Mutating a minibinder against ANASTE_01665

The target is the nucleoid-associated protein ANASTE_01665 from Anaerofustis stercorihominis, and the binder is a helical protein of 94 residues. All structures here are models, so every effect on binding is a prediction and not a measurement.

Target sequence: MAKGRMNGMGGGNMQGMMKQMQKMQADMERMQKELEETNYEATSGGGAVKAVVSGEKLVQSIEVDPDMLKEEDAEIICDMIAAAVNEALNKASSDANSKMGSLTGGLGGLNIPGL

Starting design: MLSREEREREKERIRREFDREQDAKIRRIEEFLRRMLARMFADELRAFGYSPEDIERIARNAASYQDGIDRVLAVLRANVAGMRAELDAELDAD

Folding the sequences together gives this model.
């Protein structure tokens, strides 16, 4: 009697939870592929440097205005490269967080203040 | 005031100084880019631990960053060559 009651309740809840977890994992895998194929760009130095990165955090390109290359010290150019790359990476992180929040909307509905 | 020989020596000096300055700048930018790659690699190792899948993914990403850096350096060297050609044209114009 007790064993059968536990099996009846546990089996039904466990199977439903496993399906929900499998769907969430599939949705996350699909989102990961979408993010990997997305490029993010940012500029620095008023457009003198442009960086493009992927959602995998791969540097796709860096373009430096030839006039800036001629006129500025290497340290300034490097600071602007870092700024453009970091901004592009921040856009990638923001997009991933937005898409993850969309997929985990049920969990986000818990609304955990103070965390 | 300056003789032809003095003008040609001055033009040669300007060219050598340009080449030296741009080569030093490119080398410093290369060093910076490779150190940035090393830092990003170290940050990924700290974030994802030591599983074989994480390590392989991080190594793949590092190789792609190195390829990207090499392409950036090629573009910068091409830009310097264009700037050098403009300098030559200015110095050769009477």
């Amino acid at each position: 009697m007790a064993k059968g009651r536990m099996n009846g309740m546990g089996g039904g809840n466990m199977q439903g939870m496993m399906k929900q977890m499998q769907k969430m994992q599939a949705d996350m895998e699909r989102m990961q592929k979408e993010l990997e194929e997305t490029n993010y760009e940012a500029t620095s130095g008023g457009g003198a440097v442009k960086a493009v990165v992927s959602g995998e955090k791969l540097v796709q390109s860096i373009e430096v205005d030839p006039d800036m290359l001629k006129e500025e010290d290497a340290e300034i150019i490097c600071d602007m490269i870092a700024a453009a790359v970091n901004e592009a990476l921040n856009k990638a992180s923001s997009d991933a967080n937005s898409k993850m929040g969309s997929l985990t909307g049920g969990l986000g509905g818990l609304n955990i203040p103070g965390l | 005031m300056l003789s032809r020989e003095e003008r040609e020596r001055e033009k040669e000096r300007i060219r050598r100084e340009f080449d030296r300055e741009q080569d030093a700048k490119i080398r410093r930018i290369e060093e910076f880019l490779r150190r940035m790659l090393a830092r990003m690699f170290a940050d990924e190792l700290r974030a994802f631990g030591y599983s074989p899948e994480d390590i392989e993914r991080i190594a793949r990403n590092a190789a792609s960053y190195q390829d990207g850096i090499d392409r950036v350096l090629a573009v910068l060297r091409a830009n310097v060559a264009g700037m050098r050609a403009e300098l030559d044209a200015e110095l050769d114009a009477d």

The binder's first helix lies along a target helix, with I29 and F32 covering target A74, I77, C78 and I81. Binder K25 hydrogen-bonds to the backbone of target L69 and E72, and binder R28 forms a salt bridge with target E75. Binder N61, S64 and Y65 gather around target L58, while V72, L76 and M83 of the third helix follow the target from I62 to K70. Mutations always refer to the binder, and each mutant is compared with the working design, the best so far.

The first mutant is Q22M, at a first-helix position with no lasting target contact. Computed binding goes up, and Q22M is carried forward. The methionine grazes target L69 and K70, while binder K25 gains contact with L69 and a hydrogen bond to the K70 backbone. A flexible nonpolar side chain may help enclose L69.

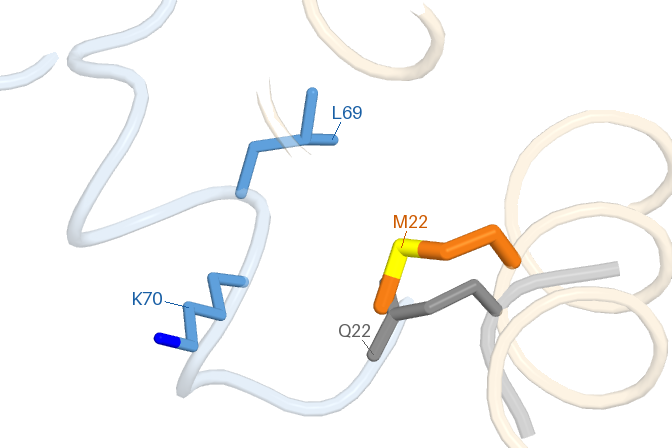
Q22M beside target L69 and K70, with the old side chain gray, the new one orange and target residues blue. In every panel, a dashed line is a polar contact in that particular model; a bond that most other predictions lack is treated as absent in the text.

Next come K25W, Y65N and N79L. K25 bonds to the backbone of target L69, K70 and E72, Y65 bonds to that of K57, and N79 brushes V64, P66 and L69. The result is a large predicted loss, with no reliable placement of the binder. Disrupting two backbone-binding side chains could explain it, though the mutations cannot be separated.

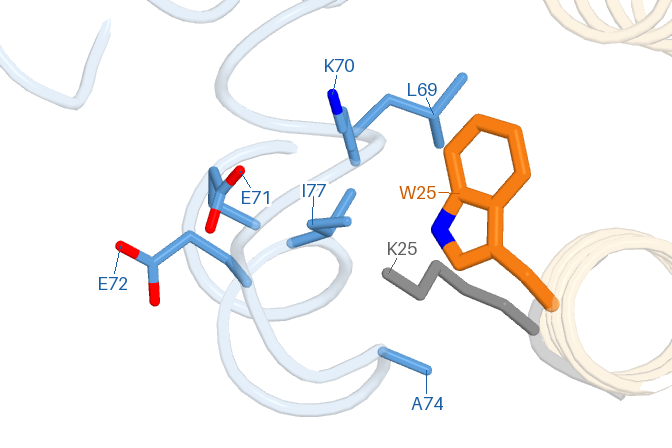
K25W overlaid on the earlier pose, near target L69, K70, E72 and A74.

K25F alone replaces that same lysine, which also rests against target L69 and A74. Computed binding falls sharply, and the model finds no convincing pose. Phenylalanine has no amine to offer backbone carbonyls, so the lysine's hydrogen bonds and slender shape probably matter.

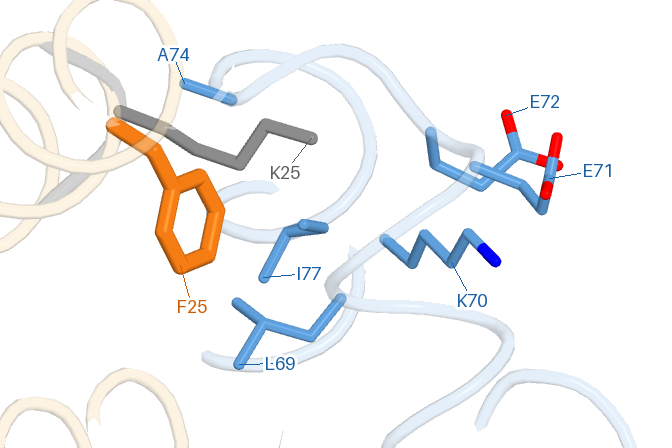
K25F overlaid on the earlier pose, near target L69, K70, E72 and A74.

E44S shortens a first-helix glutamate that just reaches target E56. Predicted binding is essentially unchanged, and the mutation is dropped. Serine makes no regular contact, suggesting that this edge contributes little.

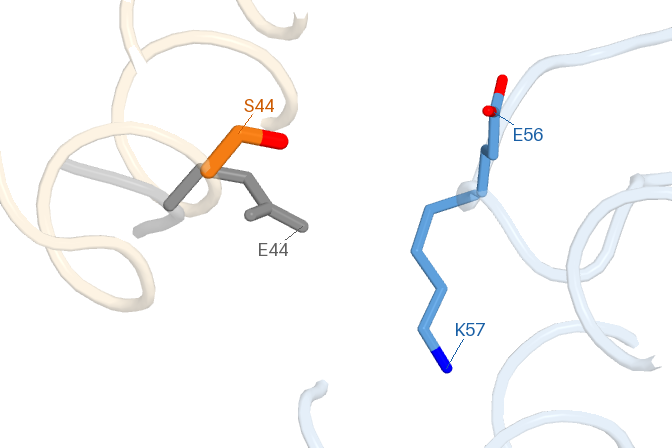
E44S near target E56 and K57.

R71Y and N79F put aromatic rings on the third helix, where R71 hydrogen-bonds to the target Q60 backbone and N79 lightly meets V64, P66 and L69. A large predicted loss follows, leaving the pose uncertain. The missing arginine bond or crowding near target P66 could be responsible.

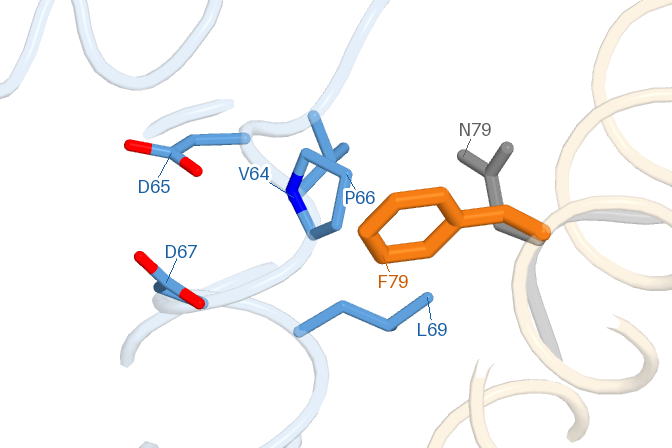
N79F overlaid on the earlier pose, near target V64, P66 and L69.

F48Q and I55V change residues in the first and second helices that have no consistent target contact. The pair brings a predicted gain, and both join the working design. Neither new side chain engages the target, so the contacts do not explain the improvement.

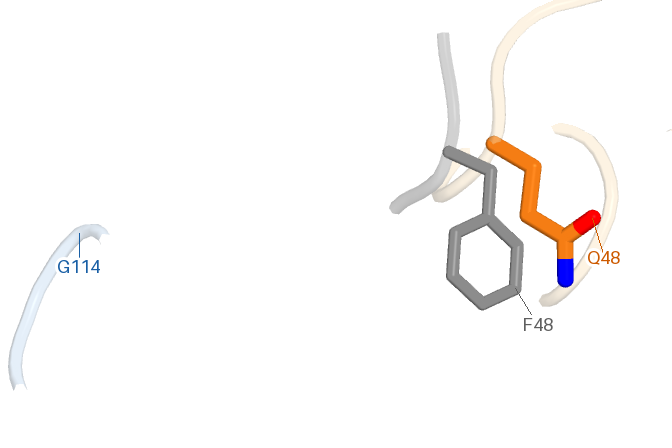
F48Q with target G114.

The next mutant combines F32I, N61G and S64T. F32 now sits against target C78 and A82, and the other two against L58. Computed binding drops steeply, with no dependable pose. Isoleucine may cover the target helix less well than the ring, and glycine may loosen the binder's second helix.

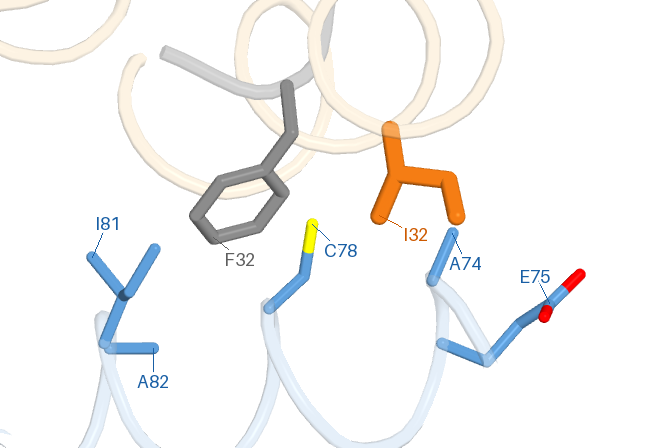
F32I near target C78, I81 and A82.

F41L alters a first-helix residue without persistent target contact. Computed binding holds level, and the working design stays as it is. Leucine also stays clear of the target, consistent with either nonpolar side chain serving here.

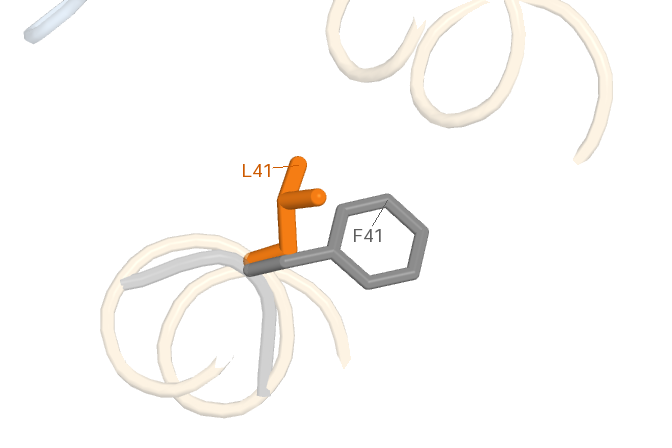
F41L, with no target residue close enough to draw.

K25R, F32R and Y65F change the lysine at target L69–E72, the ring against C78 and A82, and the tyrosine bonded to the K57 backbone. The predicted loss is large, and no trustworthy pose emerges. Arginine at 32 brings charge to a nonpolar patch, one possible cause alongside altered hydrogen bonding at 25 and 65.

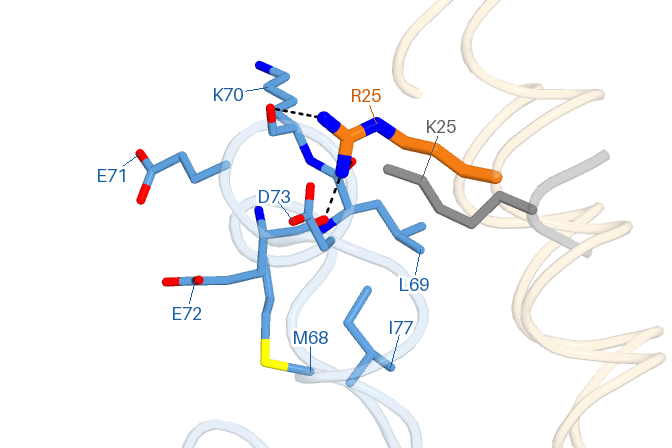
K25R near target L69, K70 and E72.

G82A adds a methyl group at a third-helix position lacking stable target contact. There is no appreciable predicted change, and it is not kept. Alanine remains off the interface, and a new hydrogen bond from binder R71 to the target V59 backbone brings no evident benefit.

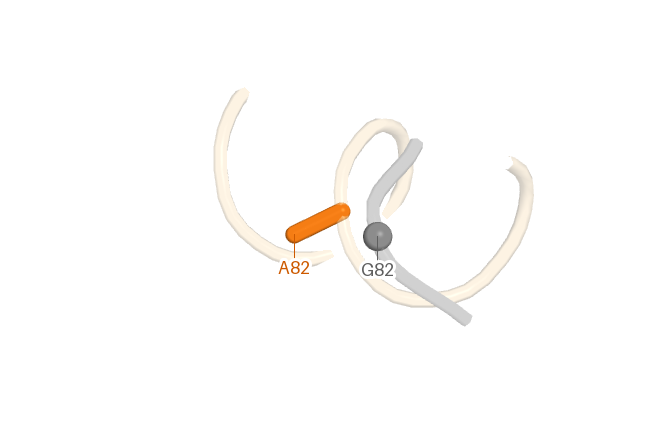
G82A, with no target residue in drawing range.

F32G, N79F and V80Q come together. F32 covers target C78 and A82, N79 skims V64, P66 and L69, and V80 skims L69. Computed binding goes down, and the binder adopts a different pose. Its G32 backbone bonds to target Q32, its F79 nestles among target M17, Q20, M21, L110, I112 and P113, and its Q80 has no lasting partner. Removing one ring and adding another may favor this other site.

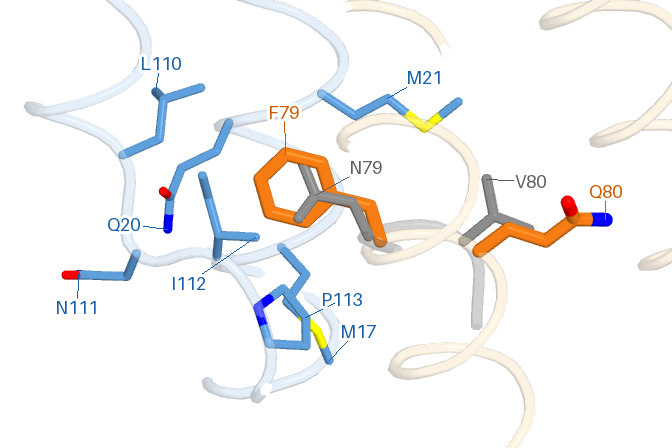
N79F and V80Q, with the old binder overlaid on the mutant's pose, near target M17, M21, L110 and I112.

I29F and Y65E replace the isoleucine against target I77 and C78 and the tyrosine against K57 and L58. Predicted binding is much weaker, with no well-defined pose. The ring may be too bulky at 29, or glutamate may be a poor neighbor for target L58.

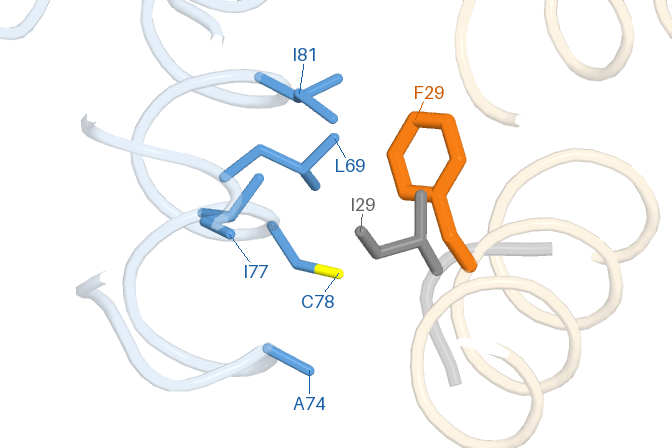
I29F overlaid on the earlier pose, near target A74, I77, C78 and I81.

F32I, L33Y and M40R all fall on the first helix. F32 contacts target C78 and A82, L33 grazes I62 and I81, and M40 grazes K57 and V59. This gives a large predicted loss and an unresolved pose. Reshaping the nonpolar face while adding a charge plausibly spoils its fit.

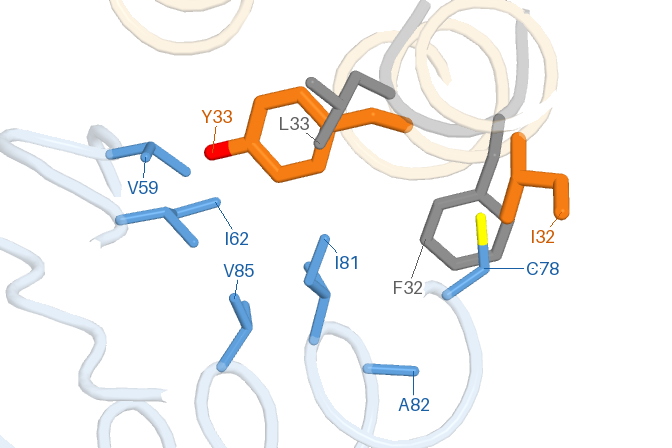
F32I and L33Y overlaid on the earlier pose, near target I62, C78, I81 and V85.

F41L returns with P52D and N79G. Of the old residues only N79 reaches the target, lightly, at V64, P66 and L69. Computed binding rises, and all three are carried forward. L41 brushes target L58, G79 brushes P66, and D52 makes no regular contact. Binder L33 and M36 now press against target I81, and M40 against V59, although K25 loses its bond to target K70, I29 its contact with C78, and F32 its contact with A82. Glycine may let the binder settle closer, but no single mutation can be credited, and F41L alone made no difference.

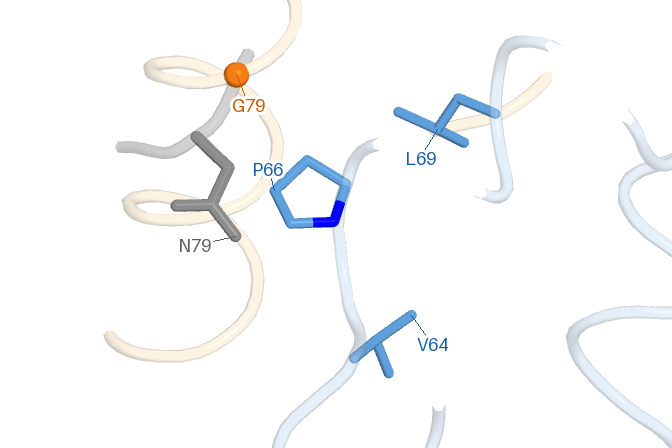
N79G near target V64, P66 and L69.

K25R, F32R and Y65F are tried again on this background. Here K25 bonds to the backbone of target L69 and E72, F32 covers C78 and I81, and Y65 only skims L58 and V59. Again the predicted loss is large, this time with a shifted pose. R25 keeps only the L69 bond, and F65 rests on target V59. R32 forms a salt bridge with target E75 but leaves I81, while binder M36 loses I81 and V85. The salt bridge apparently cannot make up for the lost packing and backbone bond.

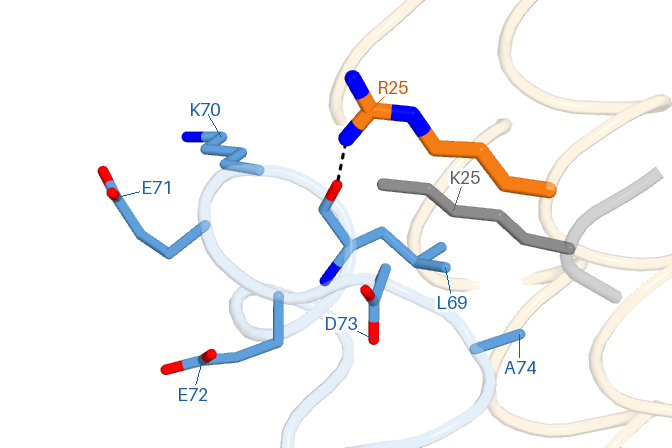
K25R near target L69, K70, E72 and A74.

L37Q, R71M and V75I alter a leucine against target V59, an arginine now just reaching Q60, and a valine against P66. Computed binding goes down. Q37 bonds to the backbone of target K57 and V59, binder E44 pairs with target K57, and M71 still grazes Q60. However, I75 leaves the target, binder L76 loses P66, and M22 loses L69. The added polar contacts seem not to repay the nonpolar ones given up.

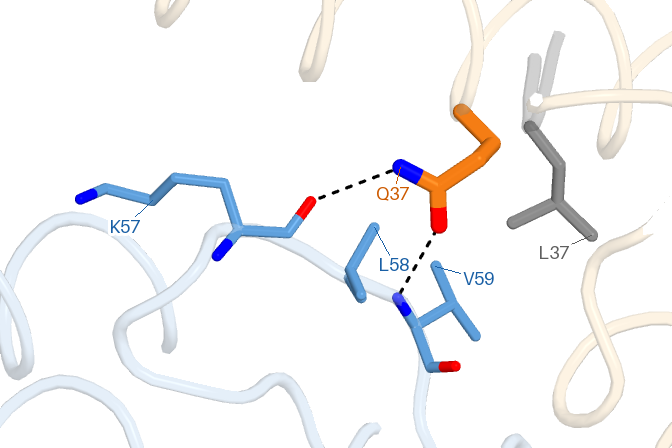
L37Q near target K57, L58 and V59.

M22F, F32D and L33V change residues lying against target L69, C78 and I81. The outcome is a large predicted loss, with no credible pose. Aspartate on a nonpolar patch near acidic target E75 is a likely contributor, though the other two mutations are not tested separately.

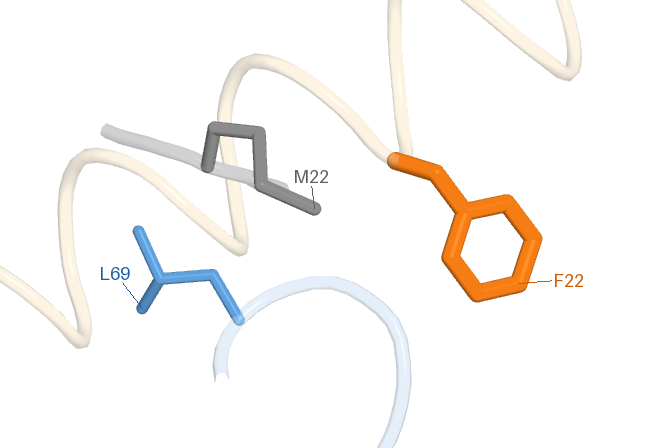
M22F overlaid on the earlier pose, near target L69.

The best design carries Q22M, F41L, F48Q, P52D, I55V and N79G. Its modeled interface is confident, and it shows a large predicted gain over the start.

Final design: MLSREEREREKERIRREFDREMDAKIRRIEEFLRRMLARMLADELRAQGYSDEDVERIARNAASYQDGIDRVLAVLRAGVAGMRAELDAELDAD

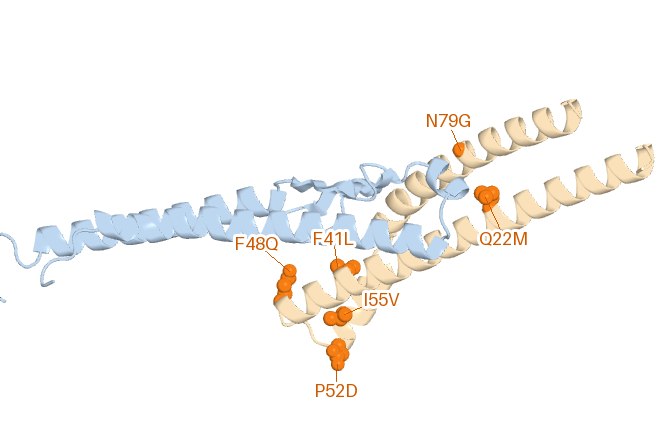
The final complex, with the target pale blue, the binder pale orange and the changed side chains as orange spheres.

The predictions favor a broad nonpolar face with a lysine at one end. Binder K25, bonded to the backbone of target L69 and E72, has the most direct support, since phenylalanine there is enough to lose the pose. Methionine at 22 is favored beside target L69, which binder I26 also covers. Along the first helix, I29, F32, L33, M36, L37 and M40 supply nonpolar side chains for target I77, C78, I81, V85, L89 and V59. Every mutant replacing F32 fares worse, though each carries other mutations. On the third helix, V72, V75, L76 and M83 cover target I62, V64, P66, L69 and K70, and glycine suits position 79.

The predictions argue against aromatic rings at 25. On the less direct evidence of combined mutations, they also disfavor bulk at 79, charged or smaller side chains at 32, and trading nonpolar coverage for extra hydrogen bonds or salt bridges.